The target is a DUF1801 domain-containing protein from Rhodobacterales: MHEFPSQDVENAFMAFPDPVRSGLVTLRGVILDVAAGLPQVGQVEECLKGGRPTYQVPDNMAATMLQLGMVKPGQFALFGPSRVVSVFRTEHEDDFRFDGSQAIVFASENEIRPEALSGLIDHALTYHLRKLISCWR

The starting design is an 88-residue minibinder: QSPESRRLLRQIRILIRYGRNLQRYFRRQGLISAVDEADYDEFAFAESAVENNDAASARQLSRMLRRAMRHFRRLLMRLRRQRSRSSQ

Predicted structure:
């Protein structure tokens, strides 16, 4: 269980209606678990941007931002960088629903596949580090 | 400063940040070693180059980045070995 960094973030999660809230809390857990295994990227920040729970690394690169939110009544999403989501889509198109270039959409907590999503989250949080390593051998 | 030199300096700053994150992580784990000191010295050298950016050529910056990257990769490999042992 991961403590919330502030009352504002906790209130944002509690404001979502069930069962969307349960799904978003589950996705939050997957994000923070992956982040805990990536000390090289530093302390992942959890905050609100535009009312949405937002996760970013302190490398000052907007392309590493993940967000959680409700997209319609009864549907919620994990938002990620379009370059990262597109790679995930080519590997998992049959296993997930996508909306546009940045969103993976869920109708229920049962659609969350933590092992596959952990790969997406790892990619997003390490995106610029991966590019830096690949440029320099 | 040329565009190439600015790009290299930015990459070095980012790499140092990642390396320092790993050094801090290992230090908090109580794992302070000669390897950590050596890697710290290499990042300190790169930090000095970044601080004196007007004096270094793109070729010099490229060499420094490669050195820092080799040391960073050693830290990453150490992390992977640690996590493999922990999952057993």
């Amino acid at each position: 269980m991961h403590e919330f960094p502030s009352q504002d973030v906790e209130n944002a999660f509690m404001a979502f209606p069930d069962p969307v809230r349960s799904g978003l809390v589950t996705l939050r857990g997957v994000i923070l678990d992956v982040a805990a295994g990536l000390p090289q990227v530093g302390q992942v920040e959890e905050c609100l941007k535009g009312g949405r729970p937002t996760y970013q690394v302190p490398d000052n690169m907007a392309a590493t931002m993940l967000q959680l939110g409700m997209v319609k009544p009864g549907q919620f999403a994990l938002f990620g960088p379009s370059r990262v989501v597109s790679v995930f889509r080519t590997e998992h198109e049959d296993d997930f629903r996508f909306d546009g270039s940045q969103a993976i959409v869920f109708a229920s907590e049962n659609e969350i596949r933590p092992e596959a999503l952990s790969g997406l989250i790892d990619h997003a949080l390490t995106y610029h580090l991966r590019k830096l390593i690949s440029c320099w051998r | 400063q040329s565009p190439e030199s600015r790009r290299l300096l930015r990459q070095i700053r980012i790499l140092i940040r990642y390396g320092r994150n790993l050094q801090r992580y290992f230090r908090r784990q109580g794992l302070i070693s000669a390897v950590d000191e050596a890697d710290y010295d290499e990042f300190a050298f790169a930090e000095s180059a970044v601080e004196n950016n007007d004096a270094a050529s793109a070729r010099q910056l490229s060499r420094m980045l490669r050195r820092a990257m080799r040391h960073f990769r050693r830290l990453l490999m150490r992390l992977r070995r640690q996590r493999s042992r922990s999952s057993q």

The site on the target combines a helical stretch carrying H128, L129, L132, I133 and W136, followed by R137, with the segment from G37 to G42 and a loop running through D59, N60 and M61. The binder meets it with helices 1 and 3. All structures and binding outcomes here are computed predictions, with no affinity measurements behind them. Every substitution is in the binder, and each design is built on and compared with the template, the best design up to that point.

What happens with M to L at position 69 and L to I at position 76?

Result: The design is predicted to bind worse. In helix 3, M69 reaches the target's L132, I133 and W136, whereas leucine meets only W136. Position 76 still touches the target's Q40. The shorter, branched leucine may fit this hydrophobic patch less well than flexible methionine.

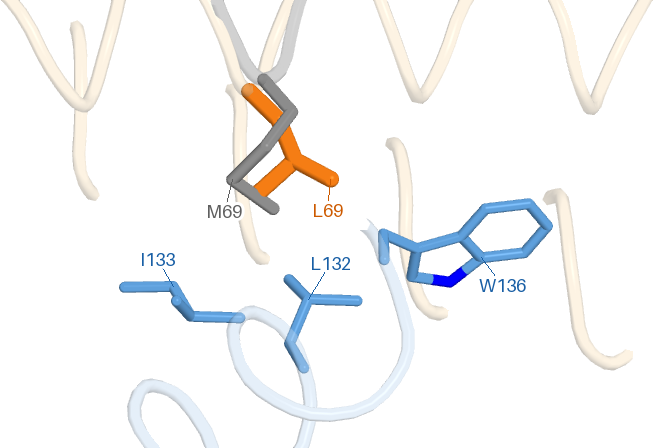
M to L at position 69 near the target's L132, I133 and W136, with the old side chain gray, the new one orange and target residues blue. Only one of the repeated predictions is pictured each time, with dashes for its possible hydrogen bonds; some don't hold up in repeat predictions, and the text doesn't count them.

How does the binder fare with Y to F at position 18 and N to S at position 21?

Result: It is predicted to bind far more weakly, and no reliable complex emerges. In the template's helix 1, Y18 lies against the target's V41, L129 and L132 and hydrogen-bonds to D59, while N21 bonds to the Q40 backbone. Phenylalanine lacks the hydroxyl and serine has less reach, so both bonds may be at stake.

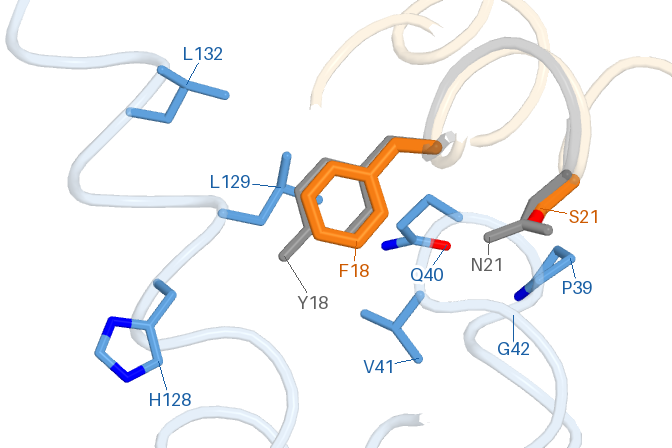
Y to F at position 18 and N to S at position 21, with the target's Q40, V41, G42, L129 and L132.

What about Y to I at position 18 with M to Y at position 69?

Result: This design comes out far behind in the prediction, with its placement uncertain. Isoleucine cannot make the binder's hydrogen bond to target D59, and a rigid ring at 69 may crowd the target's L132, I133 and W136.

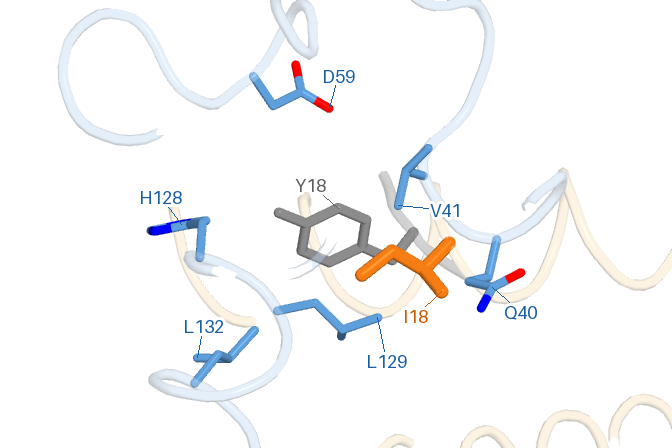
Y to I at position 18, with the target's V41, D59, L129 and L132.

What follows from Y to W at position 18 and N to A at position 21?

Result: The pair is predicted to diminish binding greatly, leaving no dependable structure to inspect. Tryptophan may be too bulky beside the target's L129 and L132, and alanine has no side-chain donor for the target's Q40 backbone.

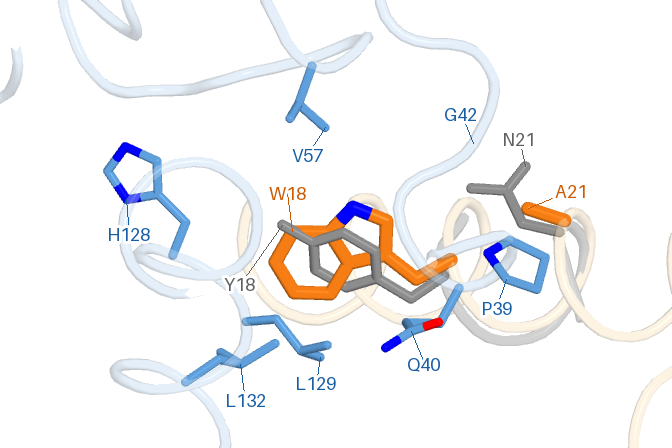
Y to W at position 18 and N to A at position 21, with the target's Q40, G42, L129 and L132.

What is the effect of R to E at position 73 and M to E at position 77?

Result: Predicted binding is worse. The binder's R73 hydrogen-bonds to the backbone of target I133 and W136 and rests against R137. Glutamate cannot donate those bonds and only grazes R137. Position 77 has no lasting target contact in either form, though its new charge could still matter.

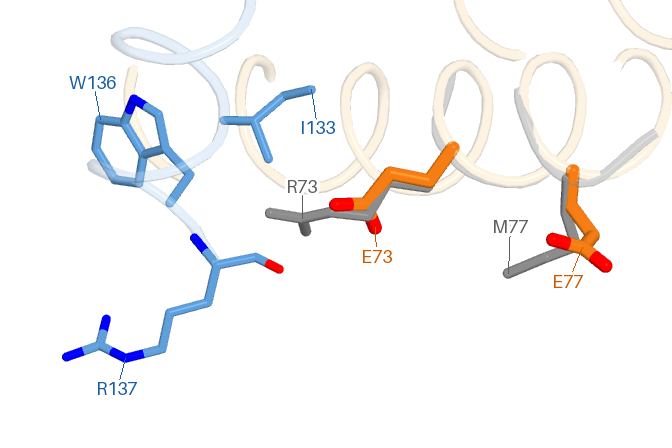
R to E at position 73 and M to E at position 77, with the target's I133, W136 and R137.

How do Q to V at position 11 and N to T at position 21 compare?

Result: They come out far behind in the prediction. In helix 1, valine still touches the target's W136 but gives up glutamine's hydrogen bond to it and the contact with L132. Threonine loses the bond to target Q40 and merely brushes P39 and G42. Both are branched near the backbone, which may also strain the helix.

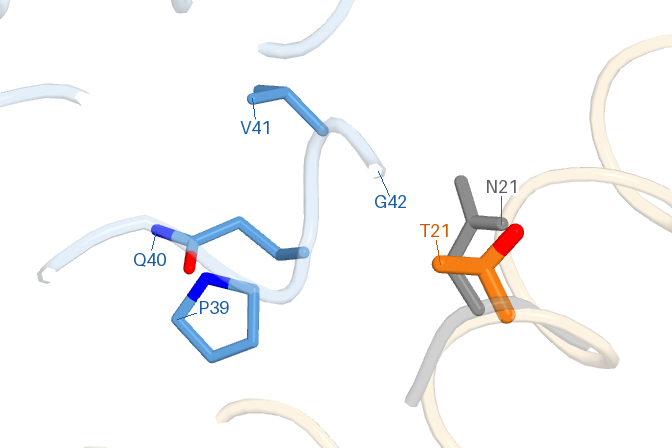
N to T at position 21, with the target's P39, Q40, V41 and G42.

What do L to T at position 22 and M to V at position 69 do?

Result: The design is predicted to bind more weakly. The binder's L22 sits against target P39 and Q40, which the smaller, more polar threonine hardly reaches. Valine at 69 keeps target W136 but loses L132 and I133. Either change could be responsible.

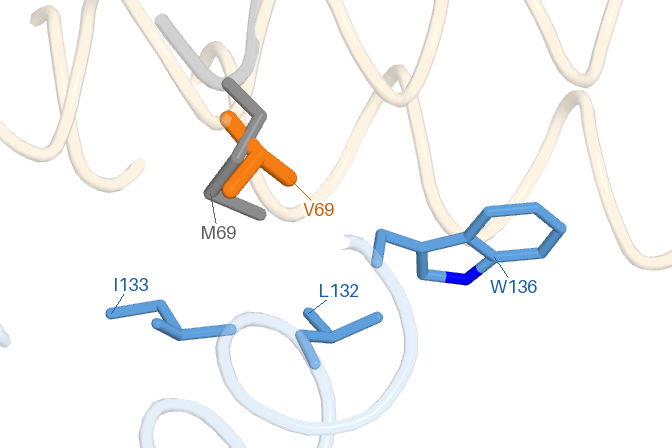
M to V at position 69, with the target's L132, I133 and W136.

What about Y to Q at position 18 with L to F at position 79?

Result: This design is predicted to bind much worse, and its position on the target is unresolved. Glutamine puts a polar amide where the ring met the target's V41, L129 and L132, a plausible cost. The effect of phenylalanine in helix 3, where leucine touched target P39, cannot be separated from it.

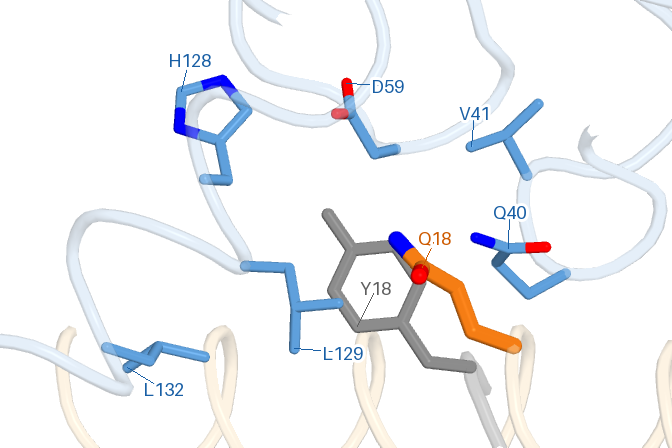
Y to Q at position 18, with the target's V41, D59, L129 and L132.

What happens with R to K at position 17 and L to A at position 65?

Result: These substitutions are predicted to diminish binding. Lysine preserves the hydrogen bond from helix 1 to the target's P58 backbone, and alanine in helix 3 still touches target W136. The binder's Q11, however, loses its bond to W136. Alanine may give that large ring less support.

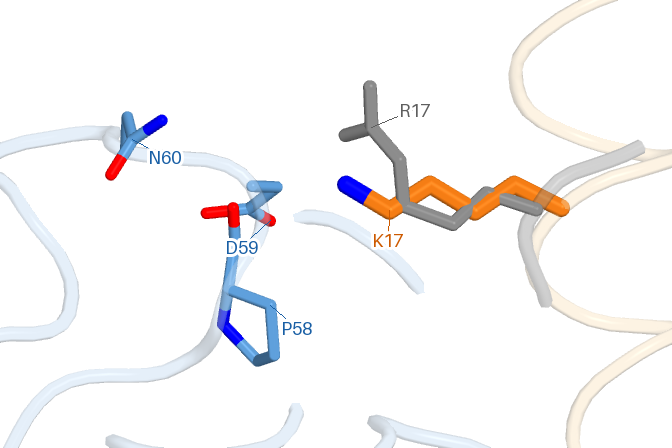
R to K at position 17, with the target's P58, D59 and N60.

How does the binder fare with Y to A at position 18 and M to A at position 69?

Result: It is predicted to bind better and becomes the template. A18 retains only the target's L129, giving up the D59 bond, and A69 retains only W136. The binder's N21 also leaves target G42. Meanwhile, binder I14, F72 and R73 gain packing against target D59, Q40 and I133, respectively. Shrinking both side chains may let the helices settle more snugly, but neither alanine is tested alone.

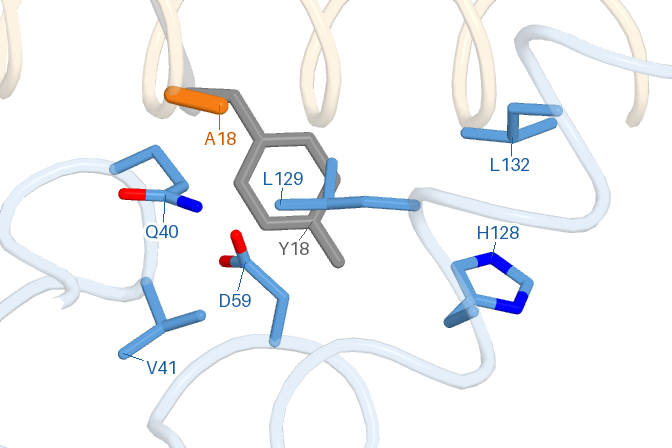
Y to A at position 18, with the target's V41, D59, L129 and L132.

What comes of R to E at position 73 and L to F at position 79?

Result: The pair is predicted to boost binding, and this design, with both alanines, is the new template. E73 gives up arginine's backbone hydrogen bonds but stays against the target's I133, and binder R70 now meets target R137. F79 covers target P39, as leucine did.

Glutamate may ease repulsion near R137, and aromatic rings often stack well on proline. Both substitutions appeared earlier in designs that fell behind, so their value seems to depend on the accompanying residues.

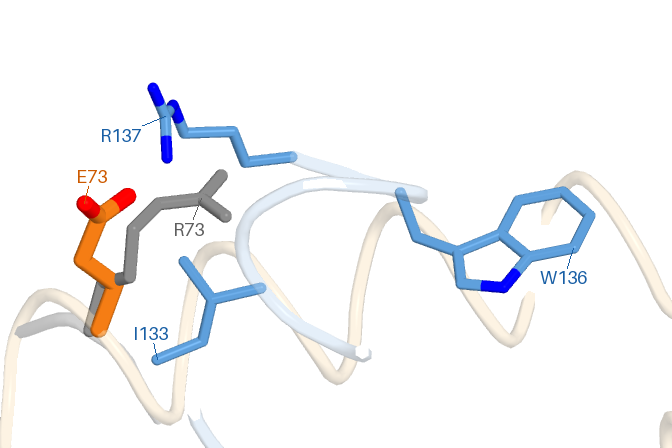
R to E at position 73, with the target's I133, W136 and R137.

What about R to K at position 10 with L to F at position 65?

Result: The design comes out behind in the prediction. In helix 1, lysine loses arginine's contact with the target's M61. F65 adds target L132 to its W136 contact, but binder Q11 loses its W136 bond and binder R70 leaves R137. The larger ring may displace its neighbours.

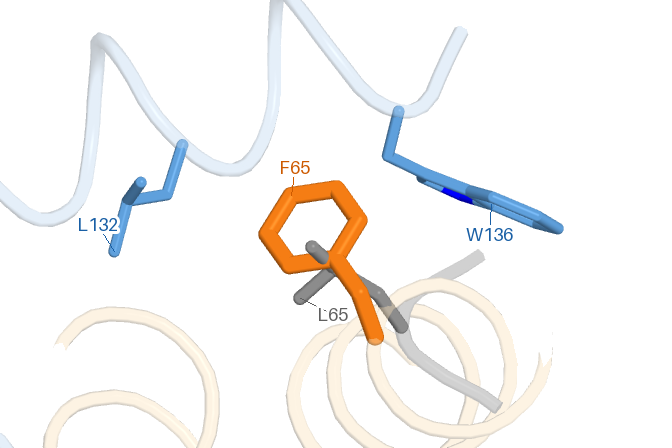
L to F at position 65, with the target's L132 and W136.

What is the effect of I to T at position 14 and Q to I at position 23?

Result: Predicted binding is about the same, and the template stays. In helix 1, threonine keeps the target's D59 and L132 but loses M61 and H128, and binder R10 also leaves M61. Position 23 makes no lasting target contact either way. Threonine's similar branched shape may preserve enough of the fit.

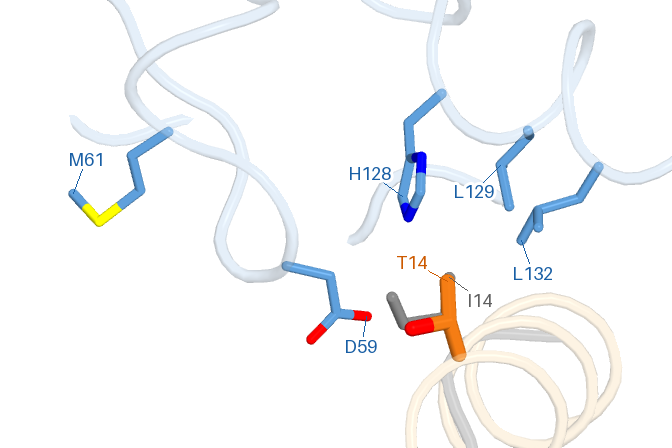
I to T at position 14, with the target's D59, M61, H128 and L132.

What do I to N at position 14 and F to L at position 79 do?

Result: The binder is predicted to bind far more weakly. Asparagine only skims the target's D59, N60, L129 and L132, and binder R70 loses target R137. L79 still meets target P39. Lacking the methyl group that isoleucine and threonine offer, asparagine may suit this partly hydrophobic spot poorly, though losing the ring at 79 could contribute.

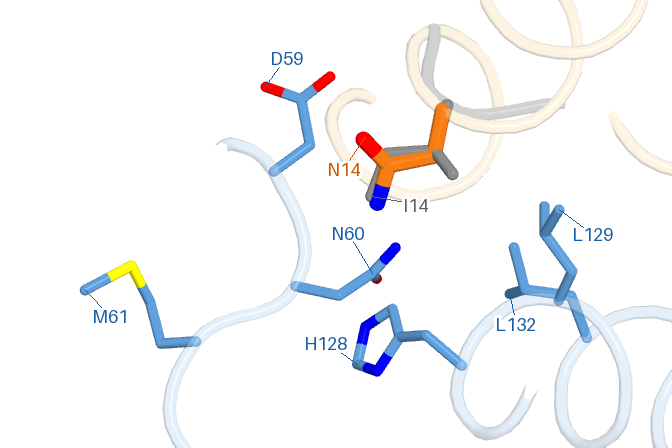
I to N at position 14, with the target's D59, N60, M61, L129 and L132.

What happens with R to E at position 10 and L to F at position 65?

Result: This design is predicted to bind worse. Glutamate loses the target's M61, and F65 again touches L132 and W136. Contacts around target W136 rearrange: binder R70 moves there from R137 and E73 gains a hydrogen bond, while L8 loses contact and Q11 loses its bond. Both F65 designs also replace R10, so the cause remains open.

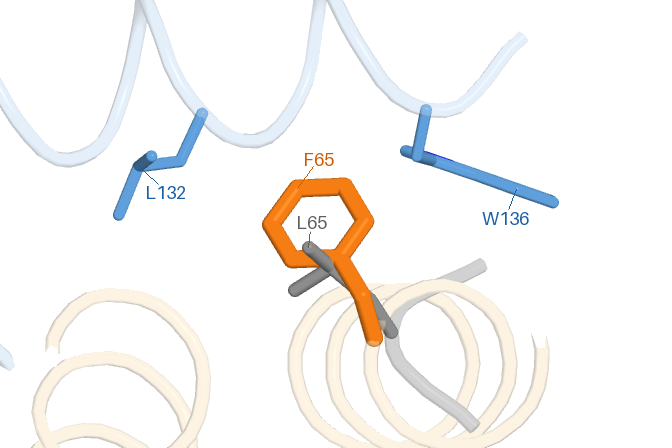
L to F at position 65, with the target's L132 and W136.

How do Q to Y at position 11 and R to M at position 83 compare?

Result: The prediction is essentially unchanged, so the template is kept. Tyrosine holds the target's M61 and L132 without the W136 hydrogen bond. Methionine in helix 3 gives up arginine's bond to the target's G37 backbone, while binder A69 gains target R137. Neither bond appears indispensable here.

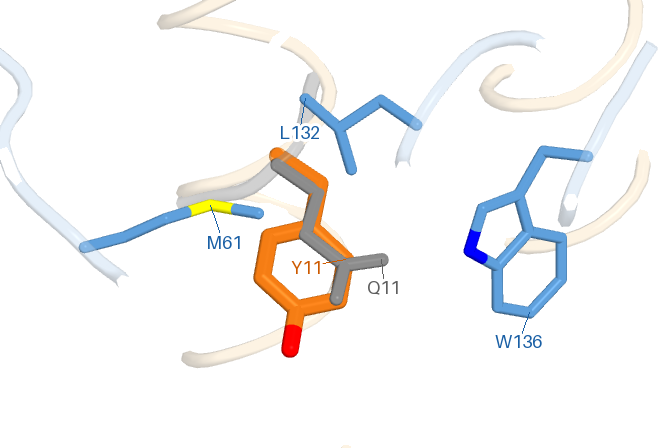
Q to Y at position 11, with the target's M61, L132 and W136.

What about Q to K at position 11 with I to T at position 14?

Result: Together they are predicted to diminish binding. Both new residues touch the target's M61 and L132, but position 11 loses its W136 bond and position 14 loses D59 and H128. Binder L8 and R70 also leave target W136 and R137, respectively. Since T14 was tolerated earlier, lysine's charge beside hydrophobic residues, or the combination, may be the cost.

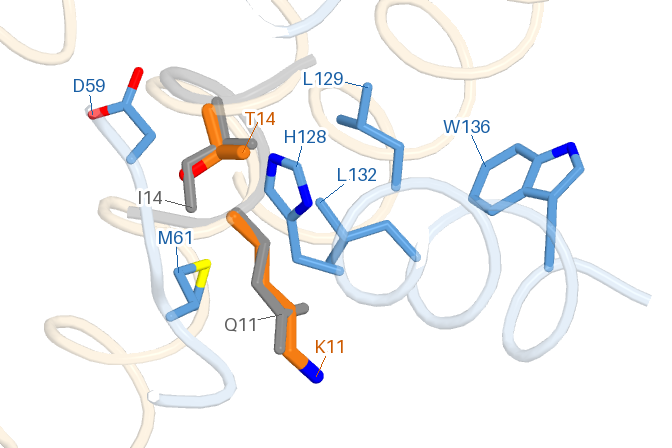
I to T at position 14 and Q to K at position 11, with the target's D59, M61, H128, L132 and W136.

What follows from A to L at position 18 and A to I at position 69?

Result: The design comes out far behind in the prediction, with no trustworthy binding arrangement. The alanines sit against the target's L129 and W136, and larger branched side chains may keep the helices from seating there.

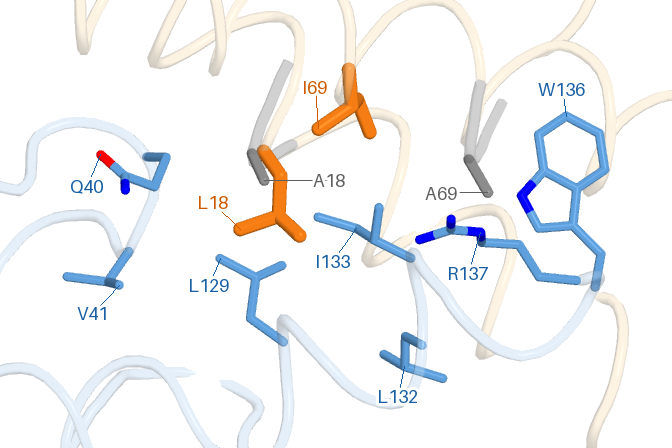
A to L at position 18 and A to I at position 69, with the target's L129, L132, I133 and W136.

How does the binder fare with A to R at position 18 and L to V at position 76?

Result: It is predicted to bind much worse. Arginine keeps the target's L129, adds Q40 and V41, bonds to the V41 backbone and forms a salt bridge with D59. Yet binder I14 loses target D59 and L132, binder R10 loses M61, and V76 scarcely reaches Q40. The new interactions may come at the expense of the surrounding fit.

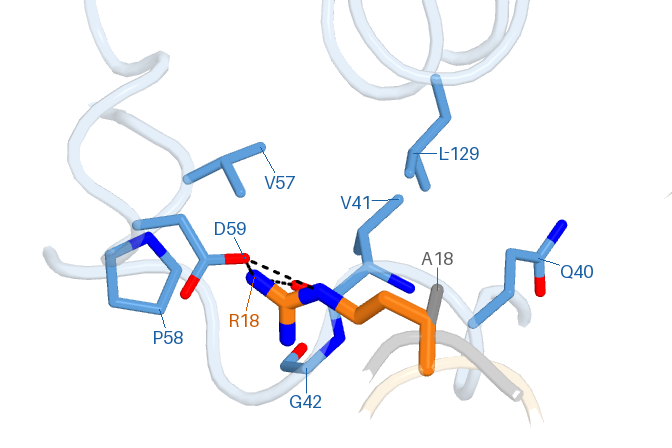
A to R at position 18, with the target's Q40, V41, D59 and L129.

The best design overall carries Y to A at position 18, M to A at position 69, R to E at position 73 and L to F at position 79. It is predicted to bind far more tightly than the start, with a confidently modelled interface: QSPESRRLLRQIRILIRAGRNLQRYFRRQGLISAVDEADYDEFAFAESAVENNDAASARQLSRMLRRAARHFERLLMRFRRQRSRSSQ

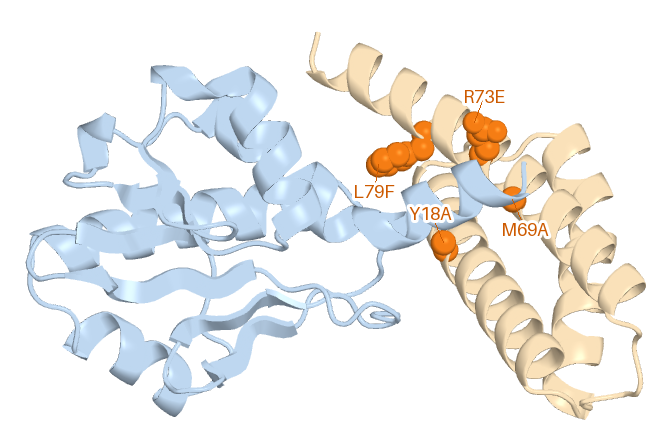
The whole final complex, with the target pale blue, the binder pale orange and side chains that differ from the start as orange spheres.

The predictions favor a binder with small side chains at 18 and 69 together, facing the target's L129 and W136. Around them, binder L8, Q11, S62, L65 and R66 surround W136, while I14, L15 and F72 cover the hydrophobic patch of L132, L129 and I133. Position 14 appears to suit isoleucine or threonine, and position 11 glutamine or tyrosine.

Along the target's P39 and Q40, the predictions favor the binder's N21 amide for a backbone hydrogen bond, leucines at 22 and 76, and aromatic rings at 25 and 79. Binder R17 supplies a salt bridge to target D59 and R10 rests on M61. E73 is favored in company with F79 and the two alanines.

The predictions argue against enlarging those alanines, placing asparagine at 14 or lysine at 11, and swapping L65 for alanine or phenylalanine. Because every design changes two positions, these preferences are inferences from pairs. Across them, overall fit seems to matter more than any single added hydrogen bond or salt bridge.